# Fitting a three-helix binder to a bacterial glycosyltransferase

## The target and its site

The target is EpsIG, a bacterial glycosyltransferase, one of the enzymes that transfer sugar units; the chain modelled here may be only one domain of it. The binder is a 63-residue, three-helix minibinder. The structures and changes in binding described here come from computer models, not from experiments.

Target sequence: MEPSYKTFVSIGNGKQFFSRLLNMVDKNAHCLPKPILVQSGHTPFVSNQCSVVDFVNMDHFKKYMMEAEIVILHAGAGSVMHAIKTGKCPIVMPRMAKFDEVVNDHQVHFADVLHRQEKVFLINQAEELISAVQKVREKASCVQGDSSVSMAMDIIKNRLSNMLGSR

Starting binder sequence: MTKEEMLKEEIEYLKTVVRDYPDDLDEAAIYLAVFIEDFSNKTGISKQYILDKLTEAVEKDLN

Folding the sequences together gives this model.
């Protein structure tokens, strides 16, 4: 029987380690609704307080996203947009280039913009997690997704794909 | 970070994705859409103009 996880954590499929987020979750597991599922990807992670899986298919990803009360994500574009589309206001910690978690700071800018739009709860440091969890549980308002971004995405995808084709 | 530095970083990211990580194009489009909206709001420059200039710069550097 597959359990219903109350907390879902995902750091995506990127090859760089994001131990900072996973260690934050493990250290603060006492404040997270249980059971906790961590999708750790390529990052080594073992926990007595969390269920751990390296990768999940899209069907399981959507299921865990929908069922969880608390969603904690790296600022991967796909993961965060899925959470918002599902009606969640995820807690998001961006990977940072200064910690060798990513090659540039795109996640930082992306997370900052969405935070200012009130679509995510942004955390940059482990100490912020407990407050963010409390805000999610108090049902702090998050602005629903903007359909104009979806239309712009189609135009942009076409432009980028054409660059590949014309090489 | 200055506006010029933000544009340079975005161009380099897009070049890297198009050249080396084409499977990441969907993700890149989402990041770029969010970047363009924010940059347009901060500068007053139209979203279409920003998109055109970023993609032109990337195409030029790839050729």

The site has three parts: the target's Ala75 to Met81, where a loop runs into a helix; a second helix from His106 to Arg116; and a long helix from Val149 to Leu164. Greasy side chains fill much of it, with the basic residues Arg116, Lys157 and Arg159 among them. The binder's helix 2 lies across all three parts, while helices 1 and 3 flank it.

## Helix 2 at Ala77 and helix 3 at Arg159

The first design carries two replacements, glutamate 27 to tryptophan on helix 2 and glutamine 48 to tryptophan on helix 3. In the starting binder, Glu27 makes only slight contact with the target's Ala77, and Gln48 only slight contact with its Arg159. It is this pair that is being evaluated, and the resulting binder is predicted to be looser than the current lead, which remains the starting design. The model gives no dependable placement for the new side chains. Two bulky aromatics may be hard to accommodate here, but the pair cannot be separated.

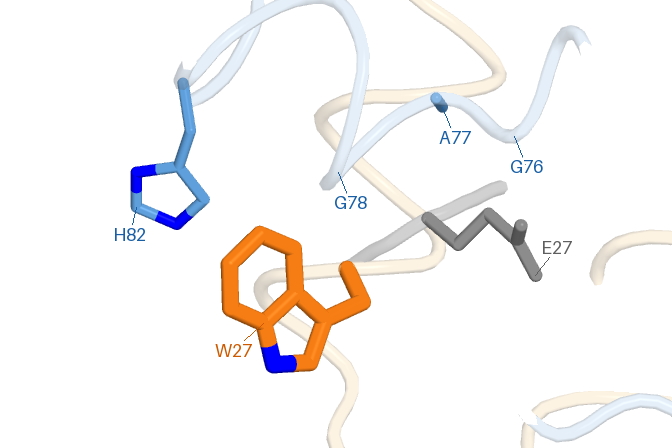
Glutamate 27 to tryptophan, laid onto the earlier design's pose, with the old side chain gray, the new one orange and the target's Gly76, Ala77, Gly78 and His82 blue. The close-ups each come from a single predicted structure, whose polar contacts are dashed; only those that persist from model to model count as bonds in the text.

The next design has tyrosine 31 to arginine, in the middle of helix 2. Tyr31's side chain hydrogen-bonds to the backbone of the target's Ala75 and Ala77, and its ring rests against Ala77, His106 and Phe110. With arginine applied, binding to the target is presumably reduced, and the lead stands. Arg31 has no reliable modelled position. A likely reason is that arginine lacks the aromatic ring and brings a positive charge to a largely greasy pocket.

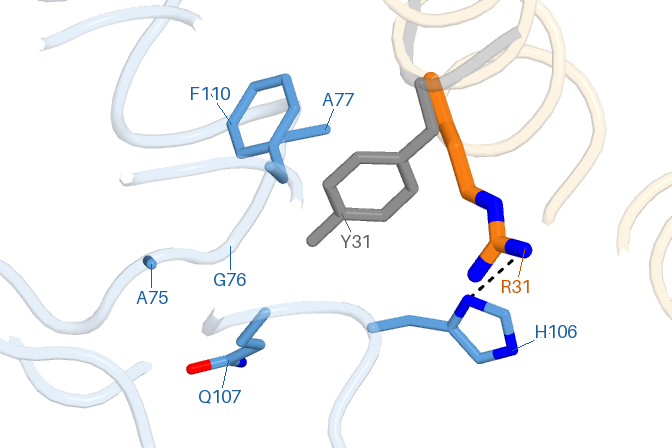
Tyrosine 31 to arginine, beside the target's Ala75, Gly76, Ala77, His106, Gln107 and Phe110.

On helix 3, threonine 55 to isoleucine is a single replacement. Thr55 hydrogen-bonds to the target's Arg159 and touches Met163. This binder is predicted to bind about as strongly as the current lead, which is kept. Ile55 loses the hydrogen bond but lies against both Arg159 and Met163, so added greasy contact may offset the lost polar one.

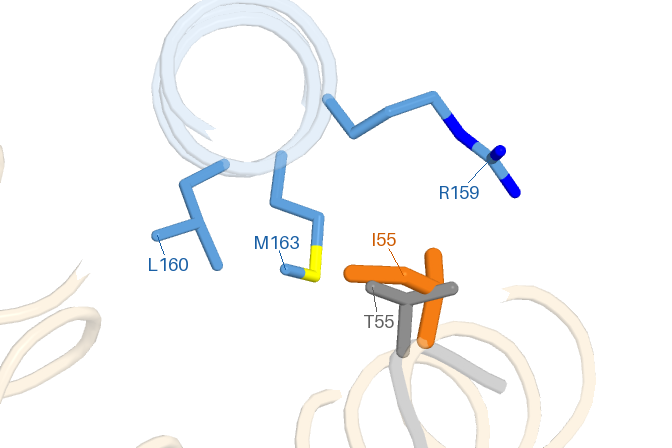
Threonine 55 to isoleucine, near the target's Arg159, Leu160 and Met163.

## Helix 2 between Ile156 and Arg116

Two replacements on helix 2 come together here: alanine 29 to leucine and aspartate 38 to leucine. Ala29 sits against the target's Ile156 and Lys157. Asp38 forms a salt bridge with Arg116 and also touches His109 and Val113. Upon these changes, the complex is predicted to form less readily, and the lead is unchanged. The new contacts are not resolved. Leucine 38 cannot pair with Arg116's charge, though leucine 29 may also contribute.

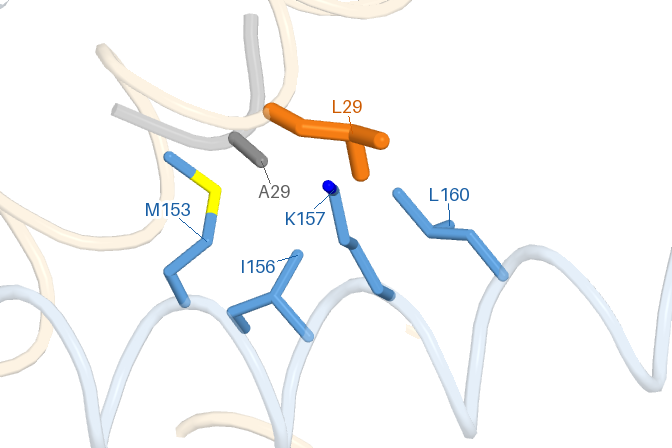
Alanine 29 to leucine, near the target's Met153, Ile156, Lys157 and Leu160.

Aspartate 38 to tryptophan tests the same position alone, starting from the same salt bridge with Arg116. Relative to the current lead, it is predicted to weaken the association with the target, so Asp38 stays. Trp38 cannot be placed with confidence either. Like leucine, it has no negative charge to offer Arg116, the simplest explanation for the drop.

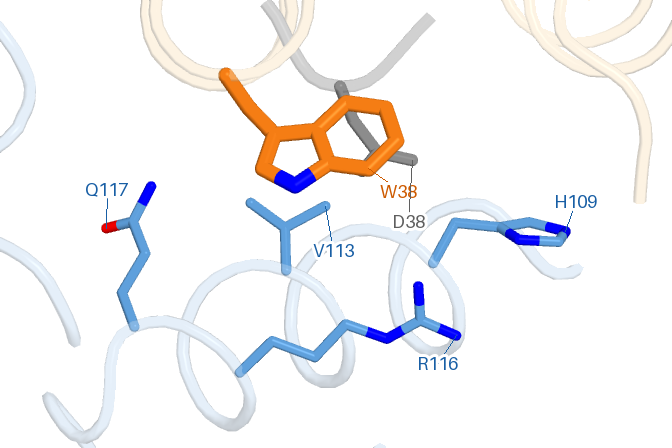
Aspartate 38 to tryptophan, near the target's His109, Val113, Arg116 and Gln117.

## The rims of the helices and the first loop

This design combines glutamate 10 to glutamine on helix 1 with glutamate 27 to methionine and leucine 32 to phenylalanine on helix 2. Glu10 hydrogen-bonds to the target's His106, Glu27 makes slight contact with Ala77, and Leu32 lies against Ile156. With all three in place, the binder's hold on the target is predicted to loosen, and none is kept. Their contacts cannot be read from the model, so the loss cannot be assigned to any one of them.

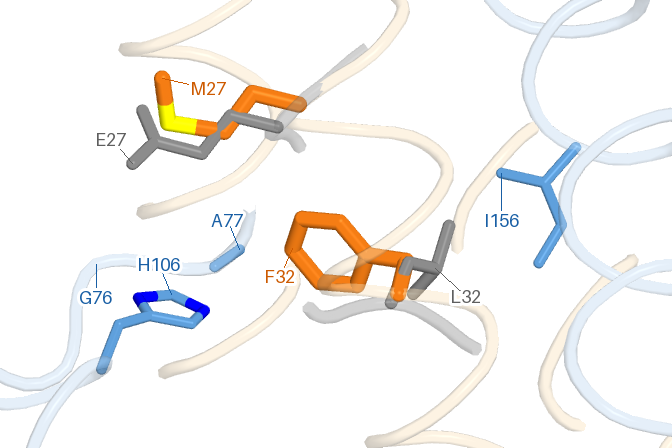
Glutamate 27 to methionine and leucine 32 to phenylalanine, laid onto the earlier design's pose near the target's Gly76, Ala77, His106 and Ile156.

Another trio follows: proline 22 to lysine in the loop between helices 1 and 2, and glutamine 48 and tyrosine 49, both to glutamate, on helix 3. Pro22 touches the target's Leu164, Gln48 grazes Arg159, and Tyr49 has no lasting contact. The resulting binder is predicted to be looser than the current lead, which carries on unaltered. No new contacts can be trusted. Lysine's charge suits greasy Leu164 poorly, which may be part of the cause.

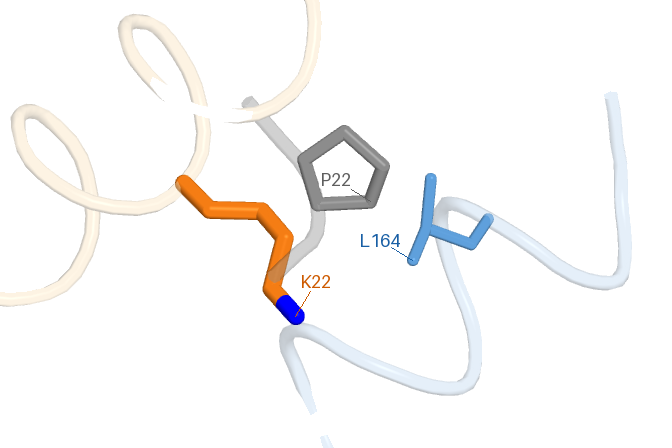
Proline 22 to lysine, laid onto the earlier design's pose near the target's Leu164.

## Helix 2 facing His109 and Val113

Phenylalanine 35 to leucine is a single replacement on helix 2, where Phe35 makes only slight contact with the target's His109. With it applied, binding to the target is presumably enhanced by a large margin, and this design becomes the current lead. Leu35 now sits against both His109 and Val113. Elsewhere, Tyr13 gains a hydrogen bond to His106 while Glu10 loses its own, and Pro22 leaves Leu164. The smaller, non-aromatic side chain may simply fit this spot better.

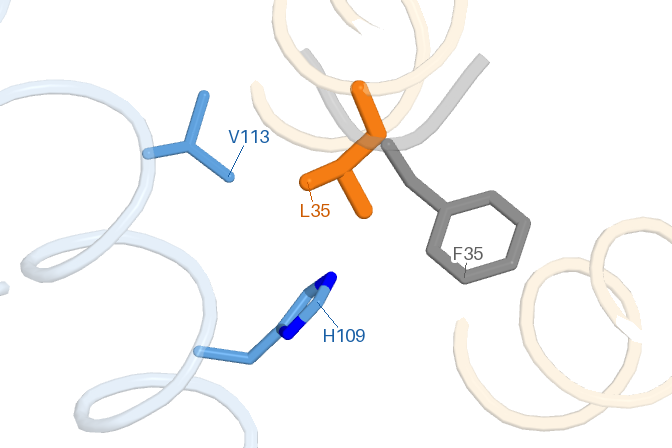
Phenylalanine 35 to leucine, near the target's His109 and Val113.

## The greasy core and its borders

With Leu35 in place, the next design combines leucine 32 to asparagine, leucine 51 to aspartate and glutamate 59 to isoleucine. In the lead, Leu32 rests on the target's Ile156 and Leu160, Leu51 on Ile156 and Arg159, and Glu59 on Met163. This binder is predicted to bind far more weakly than the current lead, which is retained. Asn32 has no lasting contact; Asp51 gains a salt bridge with Arg159 but leaves Ile156; Ile59 still touches Met163. The lost greasy contact with Ile156 probably matters, although the three changes are not separated.

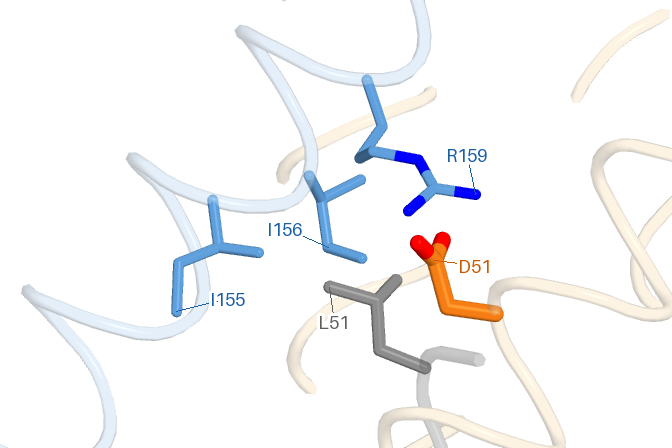
Leucine 51 to aspartate, near the target's Ile155, Ile156 and Arg159.

Next come aspartate 20 to glutamate, at the end of helix 1, and valine 34 to alanine on helix 2. Asp20 hydrogen-bonds to the target's Asn104 and His106; Val34 packs against Phe110 and Leu114. Upon these replacements, the complex is predicted to form far less readily, and the lead holds. Glu20 keeps only the bond to Asn104, and Ala34 touches Phe110 but not Leu114. Alanine's smaller greasy surface is one plausible cause, the altered hydrogen bonding another.

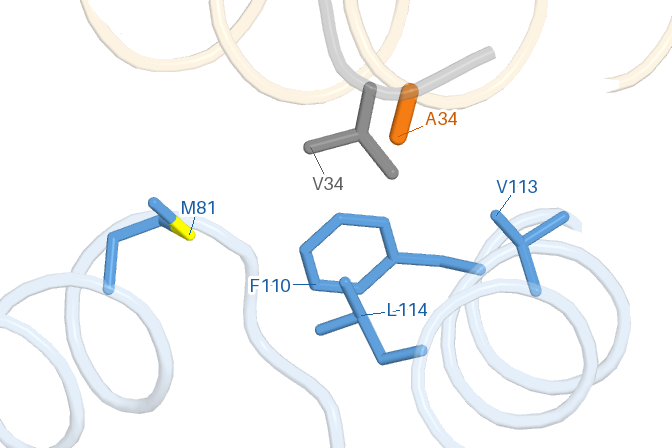
Valine 34 to alanine, near the target's Met81, Phe110, Val113 and Leu114.

Tyrosine 21 to phenylalanine, isoleucine 30 to tryptophan and leucine 32 to arginine are made together. Tyr21 touches the target's His106; Ile30 nestles among Ala77, Met81 and Met153; Leu32 covers Ile156 and Leu160. Relative to the current lead, the trio is predicted to weaken the association with the target, and it is set aside. Trp30 reaches more residues, including Phe110 and Leu114, but Arg32 has no steady contact, and the Tyr13 and Asp20 hydrogen bonds to His106 and Asn104 disappear. Added contact at position 30 evidently does not offset the other changes.

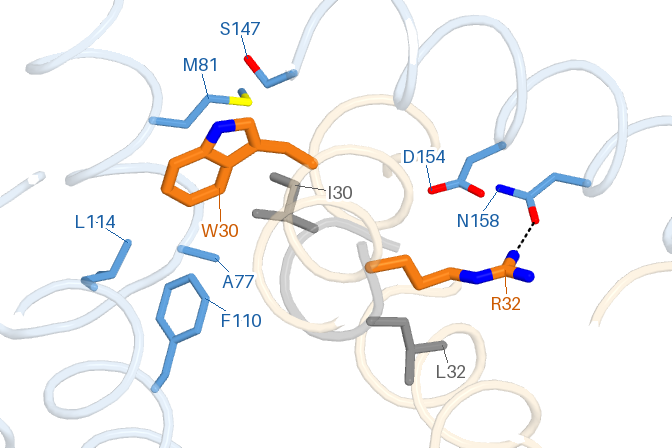
Isoleucine 30 to tryptophan and leucine 32 to arginine, near the target's Ala77, Met81, Phe110, Leu114, Ser147, Asp154 and Asn158.

The next trio is leucine 25 to methionine, leucine 32 to tyrosine and glutamate 59 to tyrosine. Leu25 lies on the target's Leu160 and Ser161, Leu32 on Ile156 and Leu160, and Glu59 on Met163. With these, the binder's hold on the target is predicted to loosen greatly, so the lead is unchanged. Met25 exchanges Ser161 for Leu164, Tyr32 keeps both its partners, and Tyr59 nearly loses Met163. Such modest shifts do not explain so large a drop.

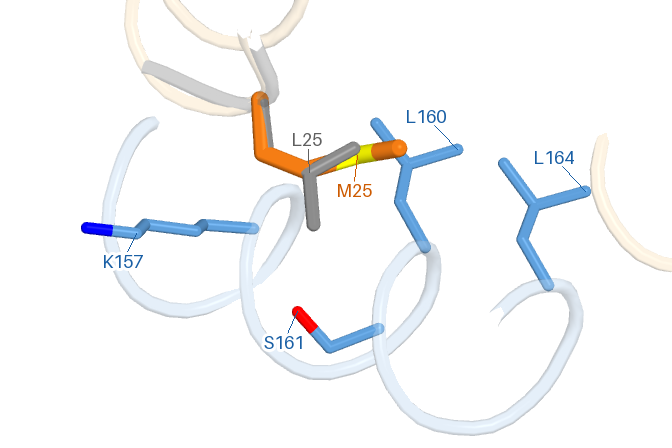
Leucine 25 to methionine, near the target's Lys157, Leu160, Ser161 and Leu164.

## The loop, helix 1 and the charged borders

Glutamate 10 to glutamine, proline 22 to isoleucine and aspartate 26 to glutamate form the next design. In the current lead, Glu10 and Pro22 have no steady target contact, while Asp26 forms a salt bridge with the target's Lys157. It is this set that is being evaluated, and the resulting binder is predicted to be tighter than the current lead; all three are carried forward. Ile22 now reaches Leu164, Glu26 keeps the salt bridge, and Gln10 remains without contact. Ile22's greasy contact is the clearest local gain, but the set does not isolate it.

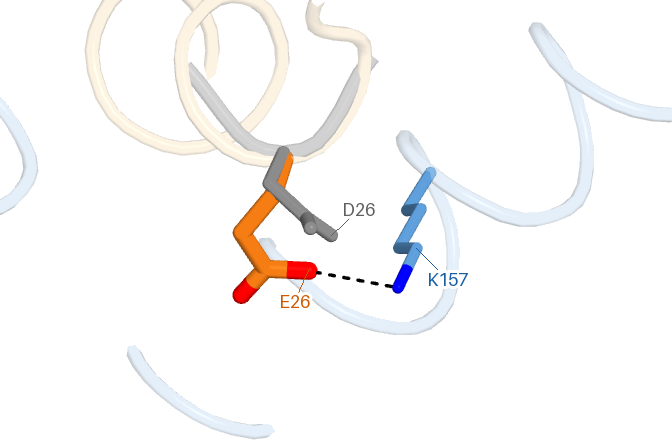
Aspartate 26 to glutamate, near the target's Lys157.

Two replacements follow, valine 17 to isoleucine on helix 1 and glutamate 37 to glutamine on helix 2. Val17 only grazes the target's His106, and Glu37 sits near Asp146, a residue of the same charge. With both applied, binding to the target is presumably enhanced, and the pair joins the lead. Ile17 now lies against His106, while Gln37 has no steady contact. Extra greasy surface and relief from charge repulsion could each help; the pair does not say which does.

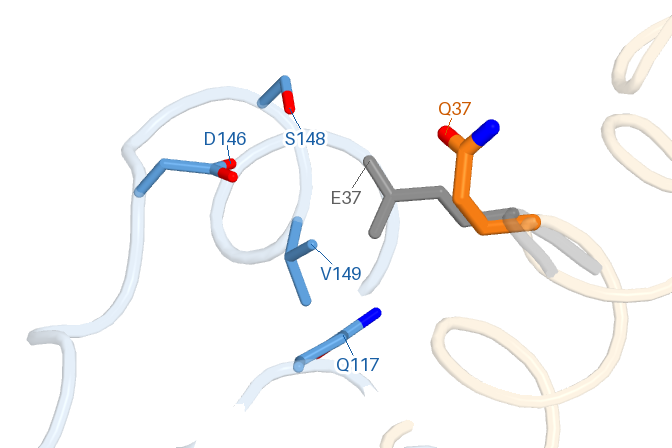
Glutamate 37 to glutamine, near the target's Gln117, Asp146, Ser148 and Val149.

Isoleucine 17 to lysine, aspartate 52 to glutamate and leucine 62 to arginine are combined next. Ile17 rests on the target's His106, Asp52 forms a salt bridge with Arg159, and Leu62 touches Leu164. This binder is predicted to bind far more weakly than the current lead, which is kept. The new side chains have no trustworthy placement. Putting positive charges where greasy side chains had made contact is a likely problem, but the share of each change is unknown.

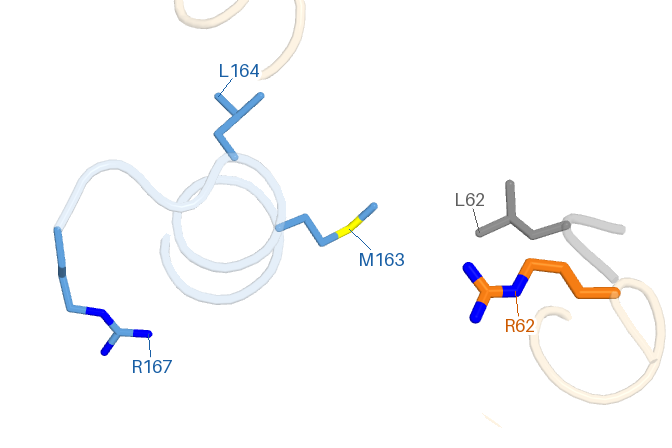
Leucine 62 to arginine, near the target's Met163, Leu164 and Arg167.

Glutamate 26 back to aspartate is paired with aspartate 38 to threonine. Glu26 bridges to the target's Lys157, and Asp38 bridges to Arg116 while touching Val113. Upon these replacements, the complex is predicted to form far less readily, and neither is adopted. Asp26 keeps its contacts with Lys157, whereas Thr38 still touches Val113 but loses the salt bridge. That missing charge is the likelier cause, in line with the other neutral residues tried at position 38.

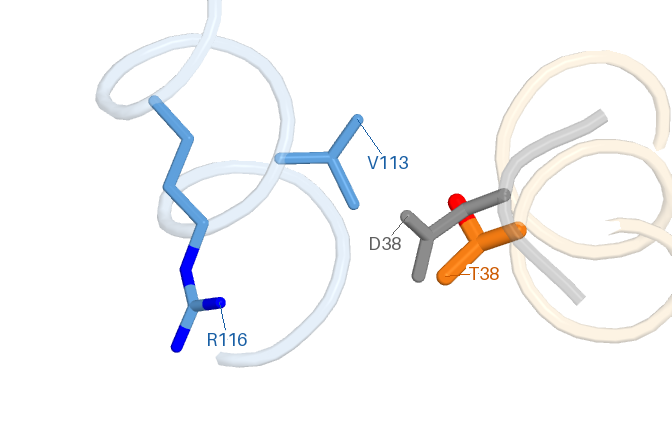
Aspartate 38 to threonine, near the target's Val113 and Arg116.

## The assembled interface

The best design overall is therefore the lead with isoleucine 17 and glutamine 37. It differs from the starting binder at six positions (Gln10, Ile17, Ile22, Glu26, Leu35 and Gln37) and is predicted to bind far more strongly.

Best binder sequence: MTKEEMLKEQIEYLKTIVRDYIDDLEEAAIYLAVLIQDFSNKTGISKQYILDKLTEAVEKDLN

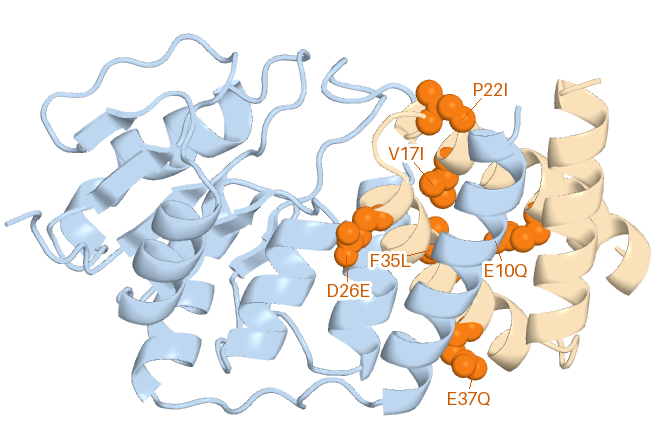
The whole modelled complex, with the target pale blue, the binder pale orange and the side chains that differ from the start shown as orange spheres.

## What this target wants from a binder

The predictions favor a helix 2 that is greasy at its center and acidic at chosen points. Tyr31 belongs at the Ala77 pocket, where arginine alone is predicted to weaken binding. Leucine at 35 is the best-supported change, since it was tested by itself. Ile30, Leu32 and Val34 cover the target's Ala77, Phe110 and Ile156; every design that alters them is predicted to be weaker, though always with other changes present.

An acid at position 38 should face Arg116: leucine, tryptophan and threonine all accompany losses, and tryptophan does so alone. An acid at 26 suits Lys157, with aspartate and glutamate both making the salt bridge. Near Asp146, neutral glutamine at 37 appears in a favored pair.

At the edges, greasy side chains at 17, 22 and 62 suit His106 and Leu164, while designs placing lysine or arginine there are predicted to be weaker, again in combination. Position 55 tolerates either threonine or isoleucine. Above all, the predictions advise against giving up the charge facing Arg116 or putting positive charge into the greasy contacts.